Designing a minibinder against an L,D-TPase catalytic domain-containing protein

The target is an L,D-TPase catalytic domain-containing protein from Chloroflexota.

Target sequence: MLRVYENGVEIRALPASTGIPPLHTPAFLGHIGRYASTIYGYGELADNAWYVLTARGNIYIHGAPYTLSEGIKVYKEIESLGVRPSSHGCIRLHPADAEWLTAWDPQSAPILITPLDLSKEW

Starting binder: QNFILPRDDGKNNGPSPEEARKEIIEAAAEMLGVDASEYADVIKSPDAKLFADLMKLFRDAWAKLVAEEEEEEEDGDENLV

Structure prediction before any mutation:
Amino acid sequence: MLRVYENGVEIRALPASTGIPPLHTPAFLGHIGRYASTIYGYGELADNAWYVLTARGNIYIHGAPYTLSEGIKVYKEIESLGVRPSSHGCIRLHPADAEWLTAWDPQSAPILITPLDLSKEW
Amino acid sequence: QNFILPRDDGKNNGPSPEEARKEIIEAAAEMLGVDASEYADVIKSPDAKLFADLMKLFRDAWAKLVAEEEEEEEDGDENLV
């Protein structure tokens, strides 16, 4: 879950999926940085990307990754959102939730990423 | 003030504002290796500026810890997705 707080009040709880071990998303305290409307990595596209940190590579919050088939987006691993880690390190949201987050404008917002429980089977 | 906290291991009915501040502050304090009881006044206060100022202090402390560790690691330039 990506929980969004405004003035100390939780205004959203967005189902999210982070990096799957051994590619797990690291613990982090910082701020959300730059925006990119679309990013590319691992042969996939992802929309509404907000930079968070660099570890092994650039980690963003973004919409679920997709490929294009005849100009149509084919989303990957939507079923993992809010259930289990599935990414290469980024924080994945449902595409509609990533659009909501972008409209809310998280630029420079504080972010806290807690450690993944590695004692659990993922 | 905007804040994002990225994980929940189960369902909840949404915390009260005080419970939310407590949860966030306790998690951040644990990551930094400091005692969360020192921030009880911020947890209990509805003043959003006190909370935001504390989160800035926590971020700055974390950045120093990570900077010390980064001298020993190499990072790539690619997007992880």

Every structure and binding outcome here is predicted from computed models of the complex, and none is measured.

Step one is F3→L + G14→H. Predicted verdict: a gain. In the binder's N-terminal strand, F3 rests against target Y5, whereas L3 lies among target M1, L2, T18, I91 and I113 and pairs its backbone with target R3. The new loop histidine only grazes target N7. Better strand seating may be the reason, though neither replacement is isolated. This becomes our incumbent, the design we build on.

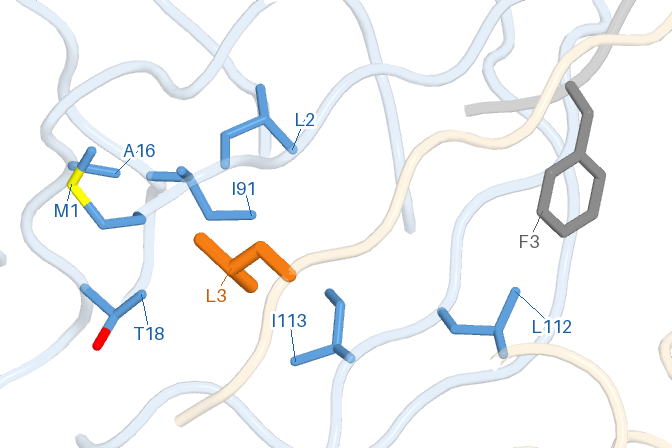
F3→L near target M1, L2, A16, T18, I91, L112 and I113, with the old binder overlaid on the new pose, the old side chain gray, the new one orange and target residues blue. Dashes in these pictures mark polar contacts in a single prediction; the text counts only contacts that most of the models share.

Should the binder carry N12→D + P15→Y, its predicted affinity will fall. Both positions are in the loop after the strand. Position 12 loses a faint touch on target N7 and position 15 acquires one, while binder R7, D8 and M55 lose contacts elsewhere. The cost may therefore be indirect. We keep the incumbent.

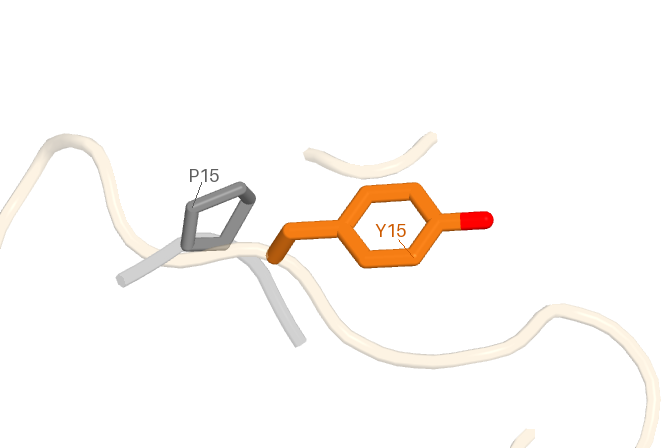
P15→Y, with no target residue near enough to draw.

Once P6→E + A48→I is in the sequence, computed affinity will be higher. Binder P6 lies against target P110 and L112; E6 instead makes a backbone hydrogen bond with target M1 and a salt bridge with target R3. In the binder's third helix, I48 reaches target N7, where alanine had no steady contact. The binder also shifts, bringing its L3 against target W104. Unlike proline, glutamate has a backbone NH to donate, which plausibly helps the strand pair. Both replacements go forward.

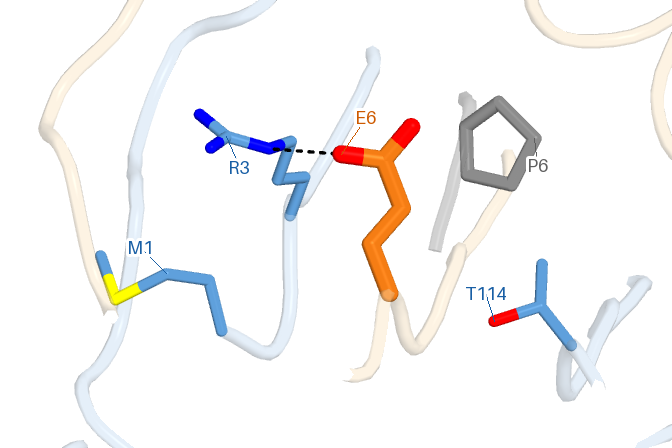
P6→E with target M1, R3 and T114, the old binder overlaid on the new pose.

With L3→K + L80→N in place, the target is predicted to be engaged better than by the incumbent. Binder L3 occupies a hydrophobic pocket formed by target V4, I32, W104 and I111. K3 instead hydrogen-bonds to the backbone of target W104 and D105, and the strand slides two residues along, putting binder L5 in the pocket. Burying a charge is costly, so lysine may favor this new register. In the binder's tail, N80 adds a hydrogen bond to the backbone of target A55 but loses contact with target R56. We keep both, without knowing the share of each.

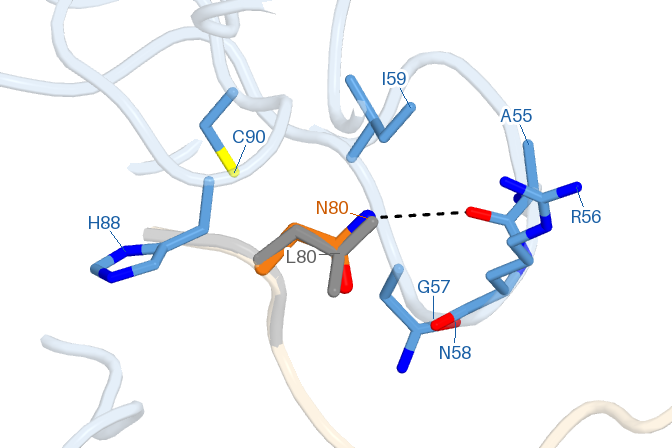
L80→N among target A55, R56, G57, N58, I59, H88 and C90.

The L5→F + E73→F variant's modelled engagement with the target fades sharply. Unlike the leucine, binder F5 does not fill the hydrophobic pocket or pair with the backbone of target P110 and L112, and binder N2 and K3 lose hydrogen bonds too. The ring may be too bulky for that site. In the tail, F73 settles against target A55, which glutamate only brushes. The incumbent stays.

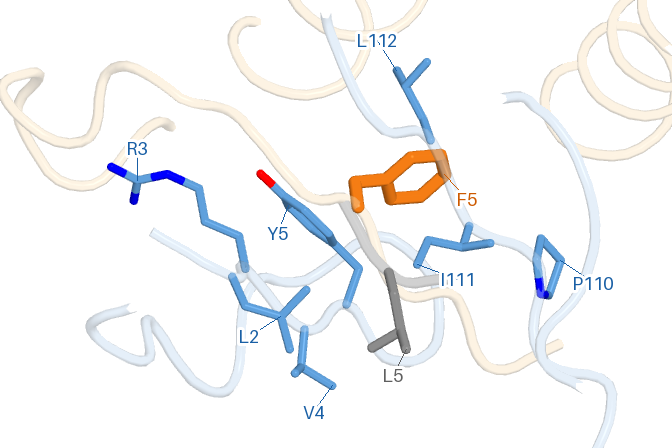
L5→F beside target L2, R3, V4, Y5, P110, I111 and L112.

Step six is E23→P + R59→N. Predicted verdict: a large loss. Binder E23, in the first helix, just reaches target Y5, while R59, in the third, lies across target L29, G30 and P110. The variant cannot be placed reliably, so we have no new contacts to read. Proline may disrupt the helix, and asparagine lacks arginine's reach. Neither is kept.

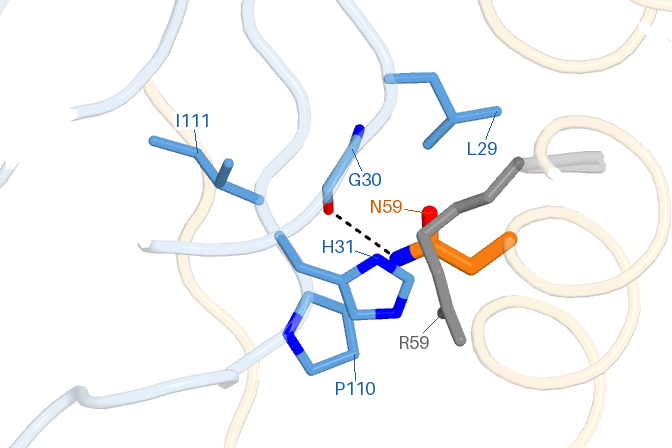
R59→N with target L29, G30, H31, P110 and I111.

Should the binder carry W62→Y + N79→D, its affinity is expected to fall. On the third helix, Y62 still meets target F28 and L29, but trades packing against target A27 for a hydrogen bond to its backbone. In the tail, D79 gives up asparagine's hydrogen bonds to target Y40 and N58 and its contacts with target I39 and Y60. Aspartate's side chain cannot donate as the amide does, which may contribute. We discard the pair.

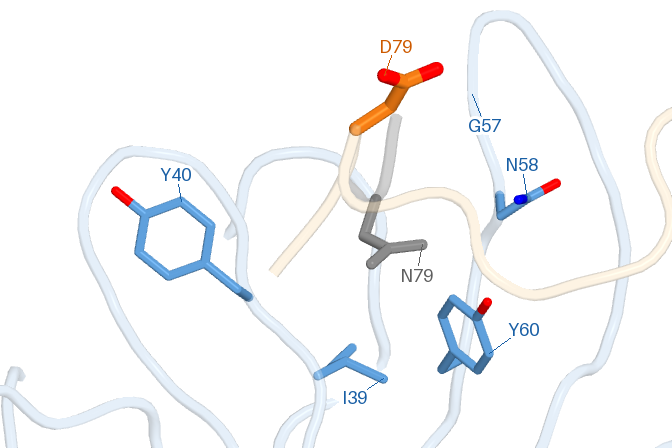
N79→D near target I39, Y40, G57, N58 and Y60.

Once K11→Q + F58→Y is in the sequence, predicted affinity will be much lower. In the incumbent, loop residue K11 skims target R3 and G82, and third-helix F58 skims target L29. No trustworthy arrangement emerges for the variant, and such light contacts do not explain why. The incumbent stands.

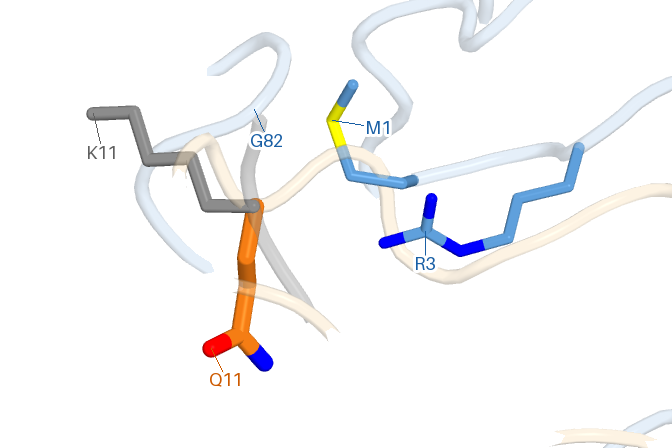
K11→Q with target M1, R3 and G82, the variant overlaid on the earlier design's pose.

With P17→E + F58→Y in place, the target is engaged far worse than by the incumbent, according to the prediction. Binder P17, in the first helix, only brushes target G8 and V9, and again the variant's placement is uncertain. F58→Y is common to these two rejected steps, so its added hydroxyl is a suspect, though it is not tested alone.

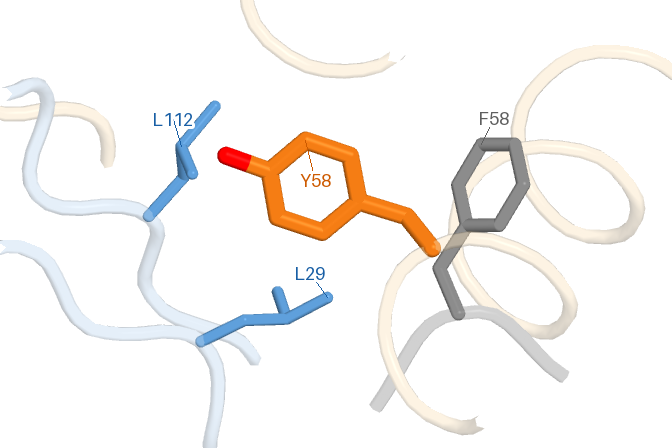
F58→Y beside target L29 and L112.

The E6→P + W62→Y variant's predicted engagement fades steeply. The replacements remove binder E6, which hydrogen-bonds to target R3 and Y5, and binder W62, which covers target A27, F28 and L29. The model gives no dependable complex, perhaps because strand and helix are disturbed together. We carry neither forward.

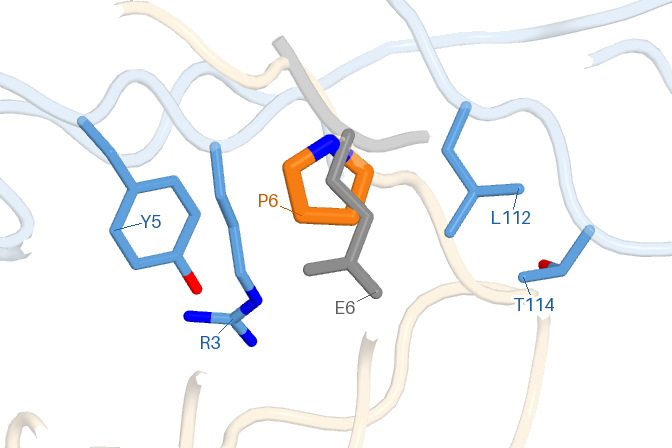
E6→P with target R3, Y5, L112 and T114.

Step eleven is K3→L + N13→F. Predicted verdict: a loss. Binder L3 returns to the pocket at target I32, W104 and I111, and the strand slips back to its earlier register. Loop position 13 grazes target R3 and E10 with either side chain. This supports the idea that lysine helps by staying out of the pocket. The incumbent holds.

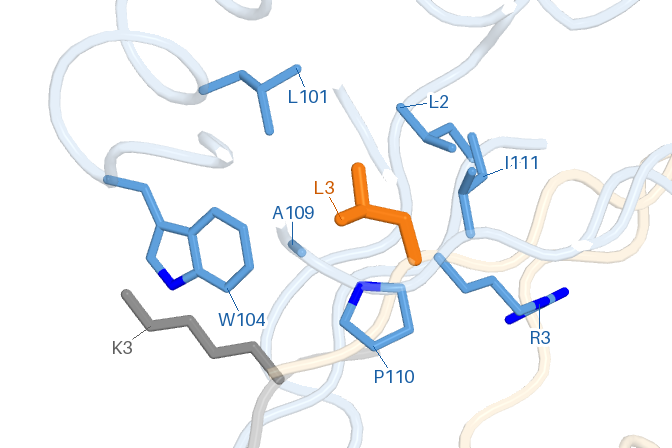
K3→L near target L2, R3, L101, W104, A109, P110 and I111, the old binder overlaid on the new pose.

Should the binder carry E23→P alone, its computed affinity will fall a long way. Position 23 loses only a glancing touch on target Y5, and the small changes in the loop explain little. Proline interrupts a helix's backbone hydrogen bonds, so damage to the binder's own fold is a reasonable inference. It could also account for step six, leaving the effect of R59→N unknown. E23 stays.

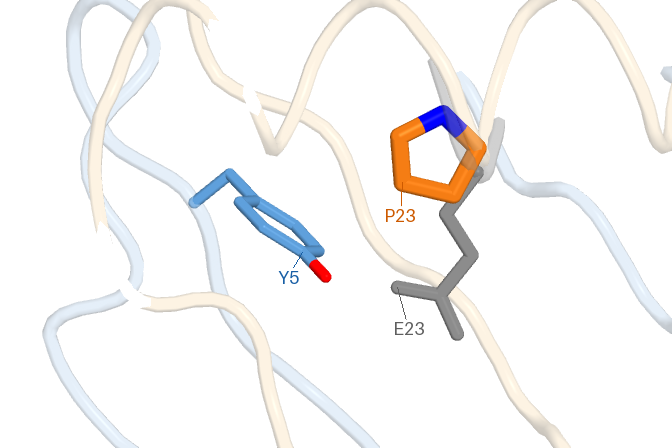
E23→P beside target Y5.

Once D8→N + A20→S is in the sequence, affinity is expected to be much lower. On the strand, binder D8 pairs with the backbone of target M1 and forms a salt bridge with target R3; neutral N8 holds no steady contact. In the first helix, S20 meets target Y5 just as alanine does. The lost charge looks the likelier cause, and we reject the pair.

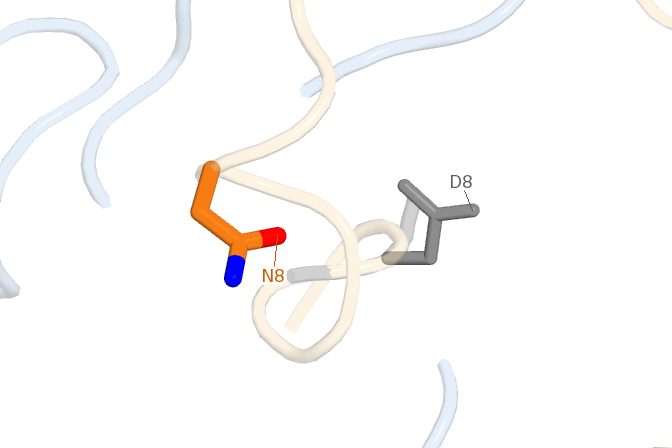
D8→N, the old binder overlaid on the new pose, with no target residue close enough to draw.

With I4→M in place, the target is predicted to be engaged better than by the incumbent. Both strand residues pair with the backbone of target Y5 and lean on target P110, so the local contacts do not explain the gain. Farther off, binder R59 picks up packing and a hydrogen bond with target H31. This replacement comes alone, so it earns the credit and joins the incumbent.

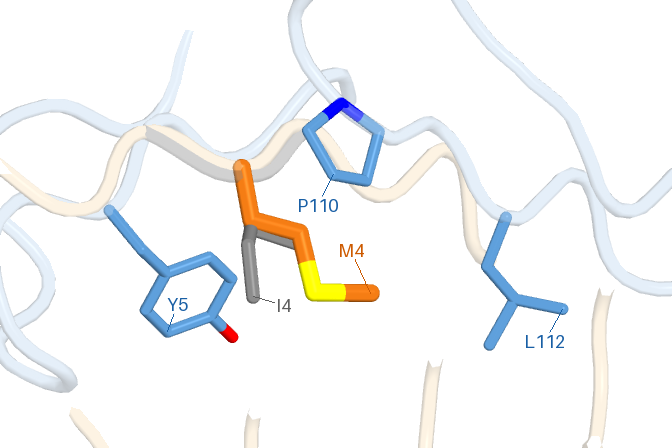
I4→M with target Y5, P110 and L112.

The R7→I + N80→L variant's modelled engagement intensifies. On the strand, I7 gives up arginine's hydrogen bond to target T18, keeps the backbone pairing, and nestles among target L2, I91 and I113, a nonpolar patch that should suit it. In the tail, L80 loses the bond to target A55 but adds contacts with target Y42, R56 and I59 and backbone pairing with target H88. Binder G76 also pairs with target R56. Both replacements are adopted.

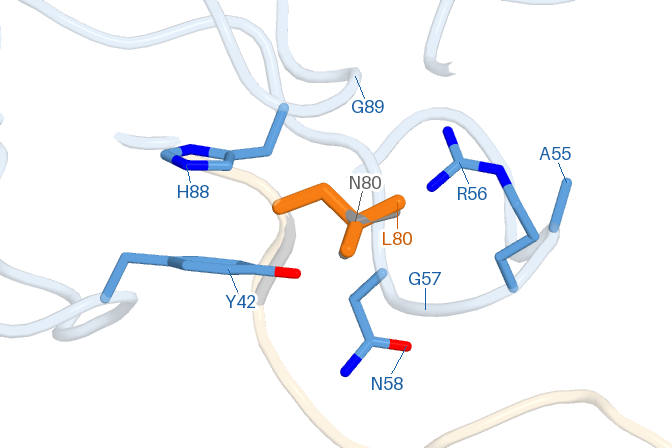
N80→L among target Y42, A55, R56, G57, N58, H88 and G89.

Step sixteen is N2→Q + P17→F. Predicted verdict: a large loss. Just ahead of the strand, binder Q2 preserves the backbone bonds to target N7, and binder F17 rests on target G8. These contacts leave the drop unexplained; proline may simply suit the beginning of the first helix. We stay with the incumbent.

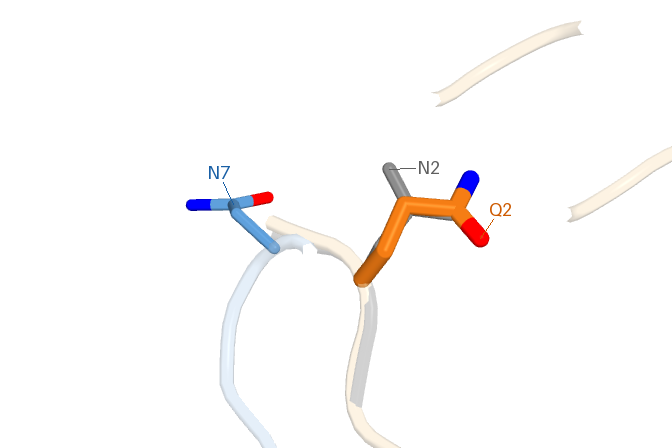
N2→Q beside target N7.

Should the binder carry E6→P + G76→D, its predicted affinity will fall sharply. Binder P6 retains a backbone bond with target R3 but loses the hydrogen bond to target Y5. In the tail, D76 loses glycine's backbone pairing with target R56, perhaps because that pairing needs glycine's flexibility. Either replacement could be responsible, and both are dropped.

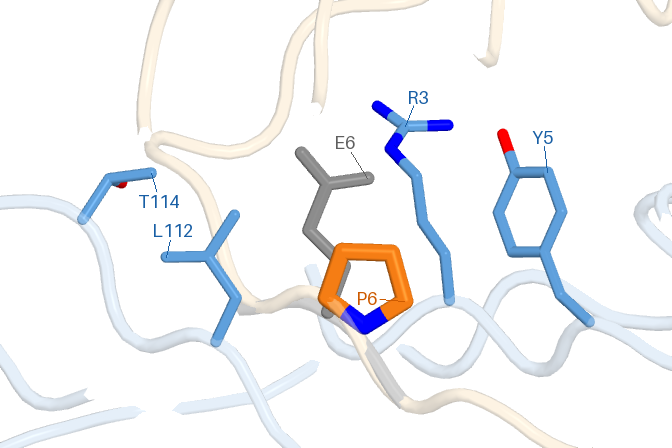
E6→P near target R3, Y5, L112 and T114.

Once H14→Y + L80→F is in the sequence, computed affinity will be lower. In the binder's loop, H14 hydrogen-bonds to target E10, while Y14 spreads across target E10, I11 and R12. In the tail, F80 keeps leucine's neighbors but loses backbone pairing with target H88, G89 and C90. The larger ring may push the tail out of line. The incumbent remains.

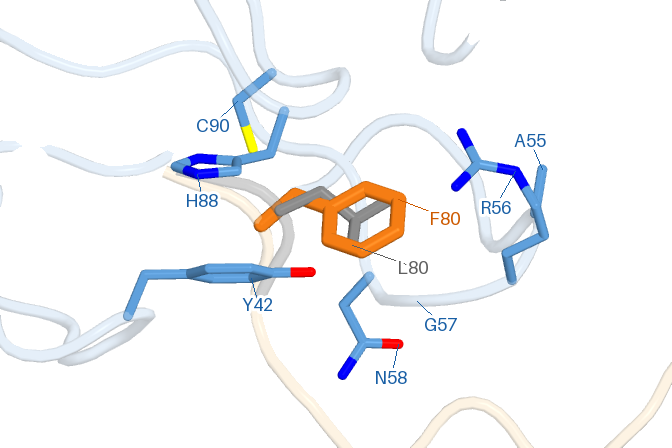
L80→F among target Y42, A55, R56, G57, N58, H88 and C90.

With E6→P + V81→I in place, the target is predicted to be engaged far worse than by the incumbent. Binder P6 again lacks the hydrogen bond to target Y5. At the binder's C-terminus, I81 adds contacts with target Y40 and A46 but loses a hydrogen bond to target R92. Every step that restores P6 fares badly, which points toward proline without clearing isoleucine. Neither is kept.

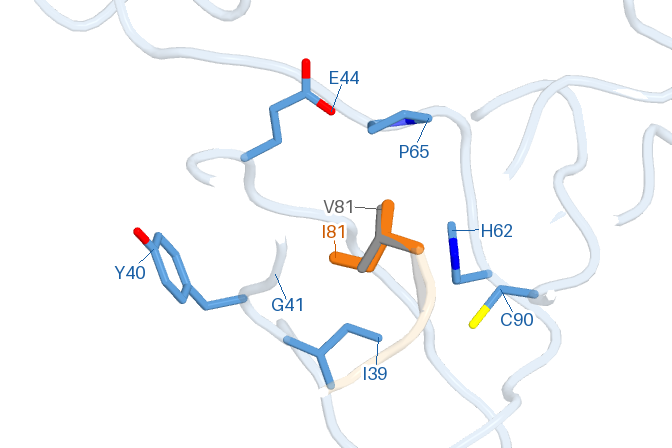
V81→I with target I39, Y40, G41, E44, H62, P65 and C90.

The best design is therefore the one from step fifteen, predicted to bind far better than the start. Its net replacements are F3→K + I4→M + P6→E + R7→I + G14→H + A48→I.

Final binder: QNKMLEIDDGKNNHPSPEEARKEIIEAAAEMLGVDASEYADVIKSPDIKLFADLMKLFRDAWAKLVAEEEEEEEDGDENLV

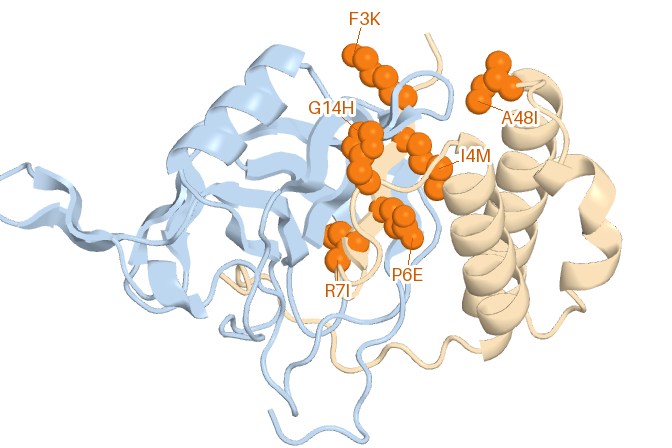
The whole final complex, with the target pale blue, the binder pale orange and side chains that differ from the start as orange spheres.

So what does this target want? The predictions favor a binder strand that pairs with target backbone on both sides, along M1 to N7 and along P110 to T114. On that strand they favor lysine at 3, apparently to set the register, methionine at 4, leucine at 5 in the pocket by target W104, and isoleucine at 7 on the neighboring nonpolar patch. Acidic residues at 6 and 8 complement target Y5 and R3.

The favored design also lays its helices over target A27 to H31, using nonpolar A28 and M31, the long side chain of R59 and aromatic W62. Its tail supplies another anchor, with glycine at 76, an amide at 79, and leucine and valine at 80 and 81, whose backbones bond to the target loop around H88.

The predictions disfavor proline at binder position 23. On the weaker evidence of paired replacements, they also argue against proline at 6, leucine at 3 competing for the pocket, phenylalanine at 5 or 80, tyrosine at 58 or 62, aspartate at 76 or 79, and giving up the charge at 8 or the proline at 17.